# Fitting an antibody to a charged surface of phosphoribosylpyrophosphate synthetase

A surface rich in carboxylates, lysines and amides poses a chemical problem: water already satisfies these groups, and a binder must compensate for the water it displaces. This site on phosphoribosylpyrophosphate synthetase from Bacteroidota mixed such groups with a few aromatic and aliphatic side chains. The binder was an antibody Fv, made of VH and VL domains. All structures and binding effects described here were predicted, not measured.

Target sequence: MSNEYAKNERDNIEKYQAKGYTSNFSVVDGKLVDVEEKTKYTPQQVFVVEEHRYEGMSNPSDMSILYVIKTEDNNKGTALIGYGPTGNLNAAEFFKDIPKENYNN

Starting Fv: VH: QVQLVQSGAEVKKPGASVKVSCKASGYTLRKQAINWVRQAPGQGLEWMGDIGKHDDNIQYDKKFQGRVTMTRDTSISTAYMELSRLRSDDTAVYYCARDLPPTEDNTNKEVWGQGTTVTVSS VL: DIQMTQSPSFLSASVGDRVTITCRASQGIIRLLAWYQQKPEKAPKRLIYAASRLQSGVPSRFSGSGSGTEFTLTISSLQPEDFATYYCQQLVGDPTTFGQGTKLEIK

Predicted structure:
């Protein structure tokens, strides 16, 4: 699916990869997981440096957020999390459980 | 029990290059970034750059951009930092360092090499 | 670049004293701050990570606090082996940067 909003998501991912945020994170079983290295992190070990929100072109309720992440062991990367009907509620809960002081702002 | 063992002390003339090695034992280098930090005599710590989990994920402090090259040879678990066009103010101890992945008890661990003294004098 | 300013640059104290070292960032760094101890002729040793998390094997007399731009390292009861130089490091910005250091001498 290639549209203006999906292109902007990819452009931002590539921007942060050029800044060294090259790890890909997903949420599995209540932990943030580095997909390639399999390192697992609790919410307390995760820091959100930036957030970028994207809405679906055809369906605004298809929201996603790109989280720009550093971990306690200085692992840098991104997680793209959907919050619409196709979203993963377990992933949303993980990011809600991150301490507020671990968010930039 | 992870250790980082660095190459020995070097004496260089201005204009030369130096290549410092950092050999890991007990694991492979591709799991975590390797940082390079230097310390001039009587001075503080200065971050130079890092080479990430992937060989194309390299970041240099702009102060060293154009003079420093960081590489890795995973077949021998060794990272390298090469600094060219040396000046007398490049005289320093050069360290490699990395974080280890967190353990189940949520403790983060860190390993530093022993340091490599590079002296640049005419 | 994010500048890290430590105070004091030099500190002299007695065994048993409570010692506090401050590190101030030029812009917000969340809690991505580490504290290091370095003894003469040795590599730095991390004491604290994530502003307040004690590194494994570090005595409990060491503690860290702060968030945003202002951070402290506290030694609750100074011991003779705590003679060293202490550095903070921010891990948010690109590049990461160290404070200029605090040299702690024991009277």
């Amino acid at each position: 699916m290639s549209n203006e909003y999906a292109k902007n998501e990819r452009d931002n991912i590539e921007k942060y990869q050029a800044k060294g945020y090259t790890s890909n994170f997903s949420v599995v079983d209540g932990k943030l997981v580095d997909v390639e290295e399999k390192t697992k992190y609790t919410p307390q070990q995760v820091f959100v440096v930036e957030e970028h929100r994207y809405e679906g072109m055809s369906n605004p309720s298809d929201m996603s957020i790109l989280y720009v992440i550093k971990t306690e062991d200085n692992n840098k990367g991104t997680a793209l999390i959907g919050y619409g009907p196709t979203g993963n509620l377990n992933a949303a809960e993980f990011f809600k459980d991150i301490p507020k002081e671990n968010y930039n702002n | 029990q992870v250790q980082l063992v660095q190459s020995g002390a070097e004496v260089k003339k201005p204009g030369a290059s130096v290549k410092v090695s950092c050999k890991a034992s007990g694991y492979t280098l591709r799991k975590q970034a390797i940082n390079w930090v230097r310390q001039a005599p009587g001075q503080g710590l200065e971050w130079m750059g890092d080479i990430g989990k992937h060989d194309d994920n390299i970041q240099y402090d702009k102060k060293f951009q154009g003079r420093v090259t960081m590489t890795r040879d995973t077949s021998i678990s060794t990272a390298y930092m090469e600094l060219s066009r040396l000046r007398s103010d490049d005289t320093a101890v050069y360290y490699c360092a990395r974080d280890l992945p967190p353990t189940e008890d949520n403790t983060n661990k860190e390993v530093w090499g022993q340091g490599t003294t590079v002296t640049v004098s005419s | 670049d994010i500048q890290m300013t430590q105070s004091p640059s030099f500190l002299s104290a007695s065994v048993g004293d409570r010692v506090t070292i401050t590190c101030r960032a030029s812009q917000g760094i969340i809690r991505l701050l580490a504290w290091y101890q370095q003894k003469p002729e040795k590599a730095p040793k991390r004491l604290i990570y994530a502003a307040s998390r004690l590194q494994s094997g570090v005595p409990s007399r060491f503690s860290g606090s702060g968030s945003g731009t202002e951070f402290t390292l506290t030694i609750s009861s100074l011991q003779p082996e705590d003679f060293a130089t202490y550095y903070c490091q921010q891990l948010v910005g690109d590049p990461t940067t160290f404070g200029q250091g605090t040299k702690l001498e024991i009277k």

Numbering runs sequentially along each chain and follows no antibody scheme. In the starting model, VH faced the target's acidic Asp34, Glu36, Glu37 and Asp73, VL covered its Phe47, Val49 and Lys70, and both domains met its Glu72. Each variant carried one mutation of the template, meaning the best design up to that point.

## 1. VH asparagine 108 to lysine

Taken on its own, asparagine 108 to lysine appeared to disfavor predicted binding. In CDR-H3, Asn108 had hydrogen-bonded to the backbone of target Glu72 and rested against Asp73. A positive charge might seem suited to these acidic neighbors, but the variant could not be positioned reliably, so its contacts offered no explanation.

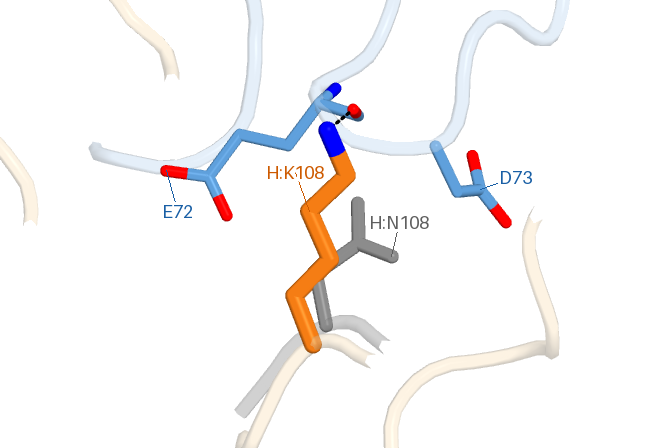
VH asparagine 108 to lysine, with the old side chain in gray, the new one in orange, and target Glu72 and Asp73 in blue. Throughout, dashed lines are the polar contacts of just the one model drawn; a bond that most other predictions lack is treated as absent in the text.

## 2. VH asparagine 106 to proline

As far as binding the target went, asparagine 106 to proline was predicted to be detrimental. Asn106, also in CDR-H3, had lain against target Gln45. Proline restricts the backbone and may have distorted the loop, although the variant's placement was too uncertain to tell.

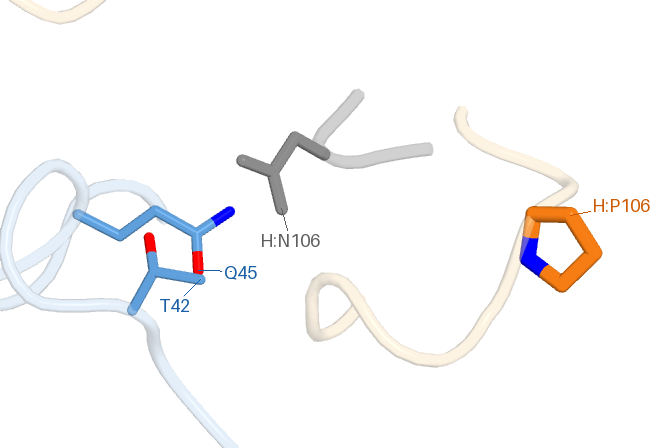
VH asparagine 106 to proline, overlaid on the earlier design's pose, with target Thr42 and Gln45.

## 3. VH glutamine 32 to arginine

Changing glutamine 32 to arginine was expected to improve recognition of the target greatly. In CDR-H1, Gln32 had only grazed target Asp73. Arginine formed salt bridges with Glu37 and Asp73, hydrogen-bonded to Tyr41 and the Asp73 backbone, and lay against Asn75. Elsewhere, VH Lys53 gained a salt bridge to target Glu37, and VL Arg31 a hydrogen bond to target Asn102.

Arginine's long side chain ends in a charged group that donates hydrogen bonds in several directions, which probably suited this cluster of acceptors. The variant became the template.

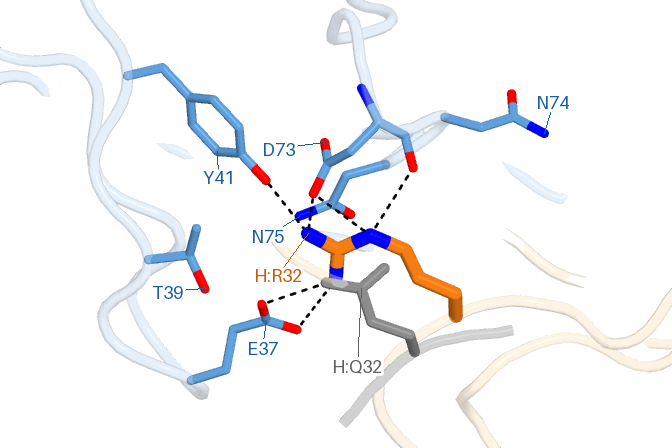
VH glutamine 32 to arginine, with target Glu37, Tyr41, Asp73 and Asn75.

## 4. VH aspartate 99 to valine

With aspartate 99 to valine, the computed affinity fell. Both side chains sat against target Asp73 and Asn74, but Pro102, further along CDR-H3, lost contact with target Tyr41 and Asp73. Removing an acid beside another acid can look attractive, yet the branched, nonpolar replacement may have unsettled the loop.

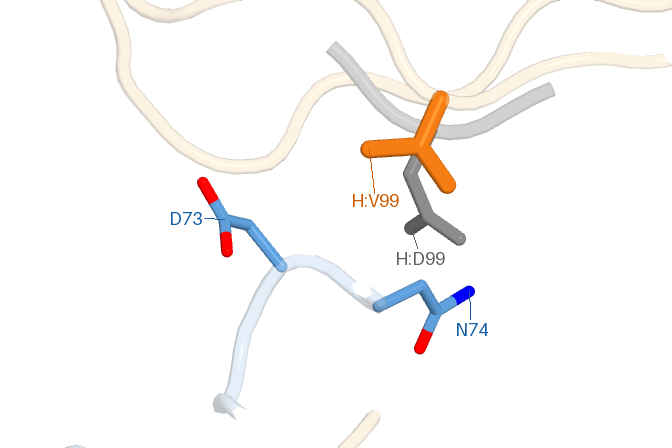
VH aspartate 99 to valine, beside target Asp73 and Asn74.

## 5. VL leucine 91 to aspartate

Predicted binding strength for the leucine 91 to aspartate variant was lower than for the template. This CDR-L3 residue kept its backbone hydrogen bond to target Lys70 and added packing and a salt bridge there. VL Arg53 gained a hydrogen bond to the target's Gln44 backbone, while VL Arg31 lost contact with target Phe47. The new ion pair perhaps failed to repay the cost of stripping water from a carboxylate.

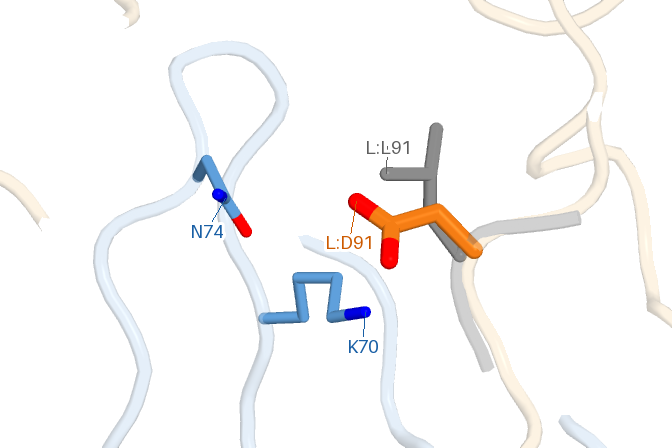
VL leucine 91 to aspartate, with target Lys70 and Asn74.

## 6. VH arginine 32 to serine

Versus the template, arginine 32 to serine was modelled as binding far worse. Serine held no stable contact with the target, so the links to Glu37, Tyr41, Asp73 and Asn75 disappeared, as did the salt bridge from VH Lys53 to Glu37. Although polar, serine is uncharged and was presumably too short to reach these partners.

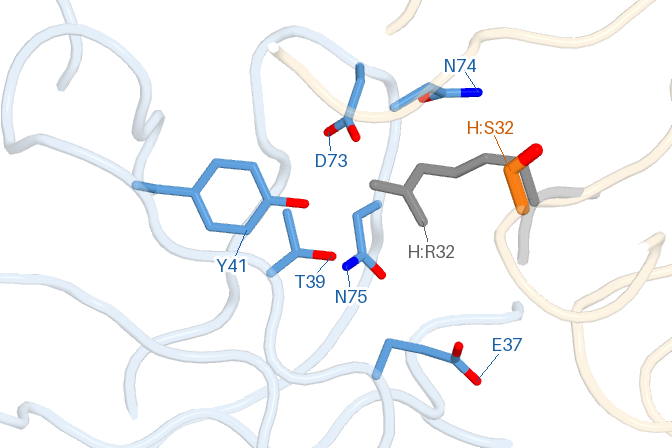
VH arginine 32 to serine, with target Glu37, Tyr41, Asp73 and Asn75.

## 7. VL valine 92 to phenylalanine

On its own, valine 92 to phenylalanine appeared to favor binding in the prediction. In CDR-L3, Val92 had merely brushed target Tyr21 and Lys70. Phenylalanine settled against target Val49 and Asn104, and its backbone hydrogen-bonded to Lys70. Nearby, VL Asp94 gained a hydrogen bond to target Tyr21 and salt bridges with Lys70 and Lys76, although VL Ile30 lost contact with target Asn102.

The ring may have filled spare room and helped position the loop for those polar interactions. The mutation was carried forward alongside VH Arg32.

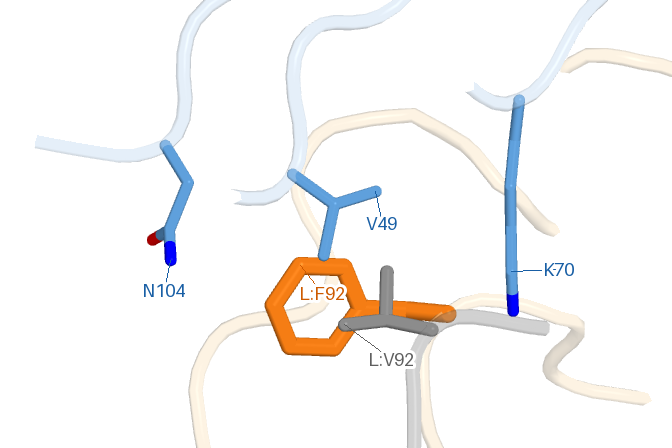
VL valine 92 to phenylalanine, with target Val49, Lys70 and Asn104.

## 8. VH arginine 32 to histidine

For target binding, arginine 32 to histidine was computed to be detrimental. Histidine lay against target Asp73 and hydrogen-bonded to its side chain and backbone, but the salt bridges and the bond to Tyr41 were gone. Hydrogen bonding from a shorter, mostly neutral side chain apparently could not replace arginine's reach and charge.

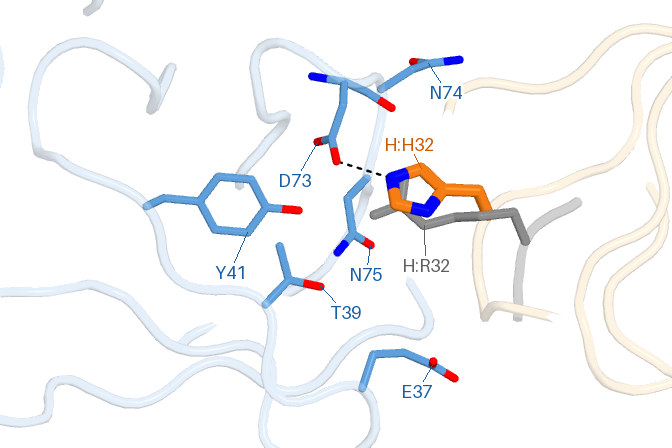
VH arginine 32 to histidine, with target Glu37, Tyr41, Asp73 and Asn75.

## 9. VL leucine 32 to phenylalanine

Mutating leucine 32 to phenylalanine was predicted to make recognition deteriorate sharply. In CDR-L1, either residue touched target Phe47 and Lys70. The losses lay in the other domain, where VH Asn57, Gln59 and Asp99 gave up contacts with target Gln17, Lys19 and Asn74, respectively. The bulkier ring found no new partner and may have shifted the whole Fv.

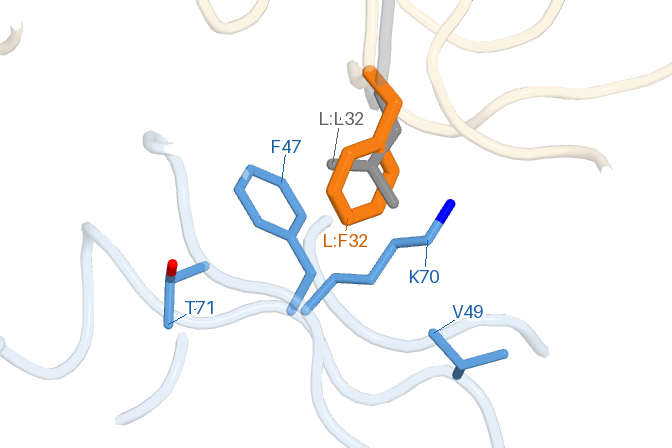
VL leucine 32 to phenylalanine, with target Phe47, Val49, Lys70 and Thr71.

## 10. VH arginine 32 to leucine

With arginine 32 to leucine, the modelled affinity dropped. Leucine rested against target Asp73 and Asn75 but made no salt bridges or hydrogen bonds. Occupying the space seemed insufficient, probably because a hydrocarbon offers carboxylates nothing in exchange for their water.

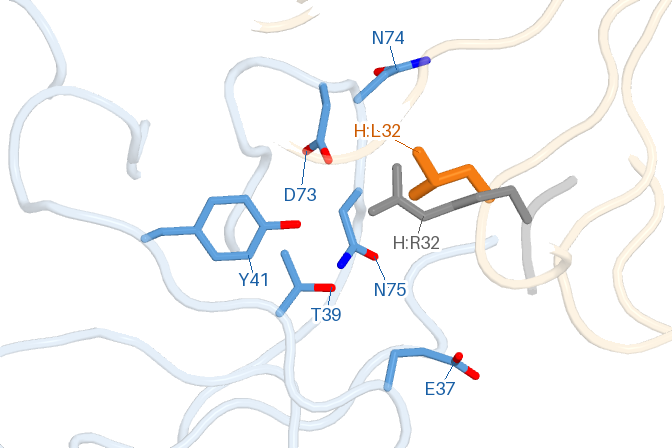
VH arginine 32 to leucine, with target Glu37, Tyr41, Asp73 and Asn75.

## 11. VH aspartate 99 to tyrosine

Computed binding strength for the aspartate 99 to tyrosine variant was below the template's. In this template, Asp99 hydrogen-bonded to target Asn74. Tyrosine stayed against Asp73 and Asn74 but lost that bond, while VH Asn106 gained one to target Gln45. Together with the valine result, this suggested a preference for a small polar side chain.

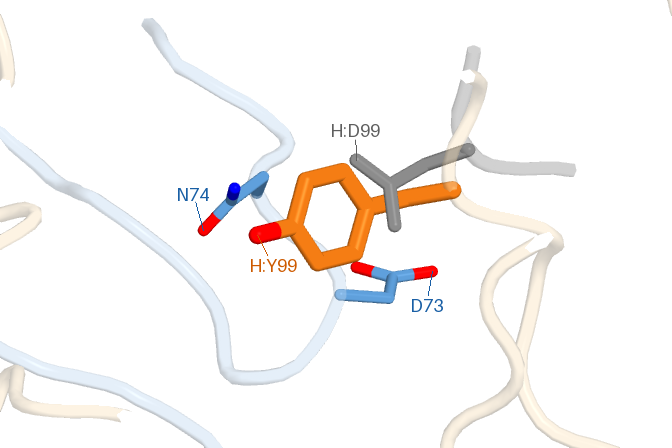
VH aspartate 99 to tyrosine, beside target Asp73 and Asn74.

## 12. VH arginine 32 to serine

Against the template that now carried VL Phe92, arginine 32 to serine was predicted to bind worse. Serine again found no lasting partner in place of target Glu37, Tyr41 and Asp73. VH Asn57 and Gln59 also lost their hydrogen bonds to the target backbone at Gln17 and Ala18. Gains elsewhere, including a bond from Asn57 to target Thr22, evidently did not compensate.

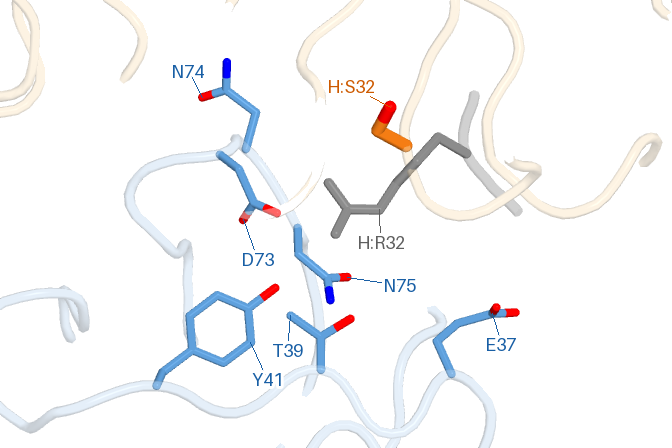
VH arginine 32 to serine, shown with target Glu37, Tyr41, Asp73 and Asn75.

## 13. VH proline 102 to leucine

Taken alone, proline 102 to leucine appeared to favor modelled binding. In the template, this CDR-H3 proline touched target Thr39. Leucine instead nestled against Tyr41 and Asp73 and made a backbone hydrogen bond to Asp73. VH Asn106 gained a hydrogen bond to target Gln45, while VH His54 lost one to target Glu36.

Unlike proline, leucine has a backbone NH to donate, so both main chain and side chain may have contributed. This variant became the template.

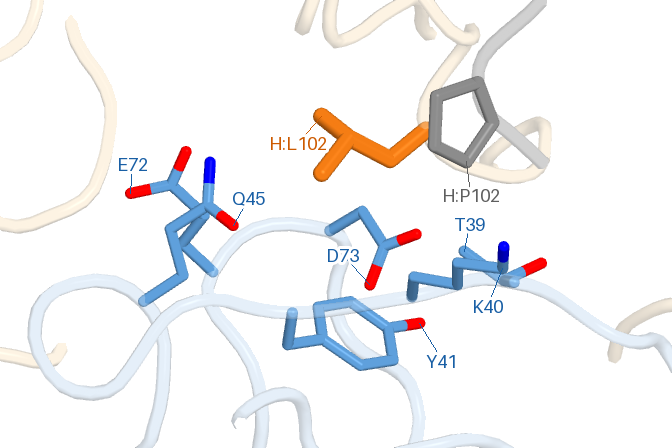
VH proline 102 to leucine, with target Thr39, Tyr41, Gln45 and Asp73.

## 14. VL isoleucine 30 to tyrosine

As far as predicted binding went, isoleucine 30 to tyrosine was strongly detrimental. In CDR-L1, Ile30 had contacted target Phe47 and Asn104. Tyrosine kept both, reached Tyr103 and hydrogen-bonded to the side chain and backbone of Asn104. However, VL Phe92 lost its contact with Asn104, and VH Asn106 its bond to target Gln45. The tyrosine may have competed with Phe92 for space, though the contacts did not explain so large a drop.

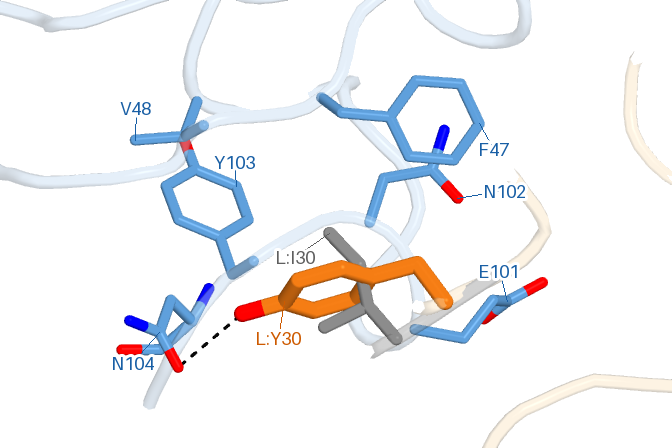
VL isoleucine 30 to tyrosine, with target Phe47, Tyr103 and Asn104.

## 15. VH lysine 53 to histidine

After mutation of lysine 53 to histidine, recognition was expected to continue essentially unaltered. In CDR-H2, Lys53 had hydrogen-bonded to target Ser23 and formed a salt bridge with Asp34, whereas histidine only skimmed Glu36. The lysine's interactions may have been worth little more than the hydration they replaced. The template kept lysine.

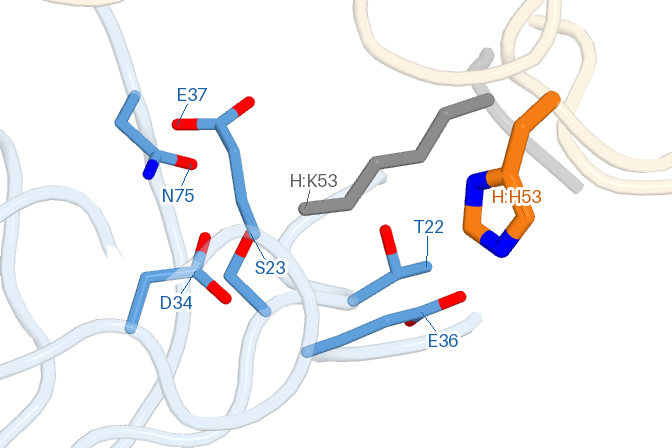
VH lysine 53 to histidine, with target Ser23, Asp34 and Glu36.

## The resulting design and the target's preferences

The best design overall was variant 13, which combined VH glutamine 32 to arginine, VL valine 92 to phenylalanine and VH proline 102 to leucine. It was predicted to bind far better than the starting Fv, and its interface was modelled with confidence.

Final Fv: VH: QVQLVQSGAEVKKPGASVKVSCKASGYTLRKRAINWVRQAPGQGLEWMGDIGKHDDNIQYDKKFQGRVTMTRDTSISTAYMELSRLRSDDTAVYYCARDLPLTEDNTNKEVWGQGTTVTVSS VL: DIQMTQSPSFLSASVGDRVTITCRASQGIIRLLAWYQQKPEKAPKRLIYAASRLQSGVPSRFSGSGSGTEFTLTISSLQPEDFATYYCQQLFGDPTTFGQGTKLEIK

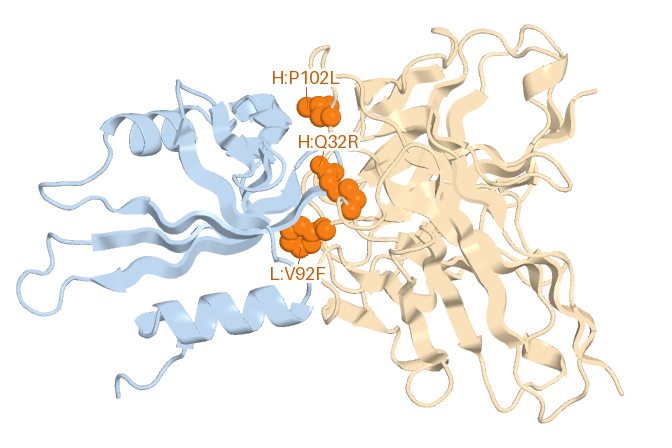
The final complex, with the target in pale blue, the binder in pale orange and the side chains that differ from the start as orange spheres.

Above all, the predictions favored a long, positively charged arginine at VH 32, facing target Glu37, Tyr41 and Asp73. Glutamine, serine, histidine and leucine all did less well there. In CDR-H3, they favored leucine at VH 102 against target Tyr41, with the small polar Asp99, Asn106 and Asn108 retained. VH 53 accepted either lysine or histidine.

On VL, they favored an aromatic ring at 92, against target Val49 and Asn104, but aliphatic side chains at 30, 32 and 91, around target Phe47 and Lys70. They argued against the larger rings tried at VL 30, VL 32 and VH 99, against valine at VH 99 and proline at VH 106, and against adding a charge at VH 108 or VL 91 merely because an opposite charge lay nearby.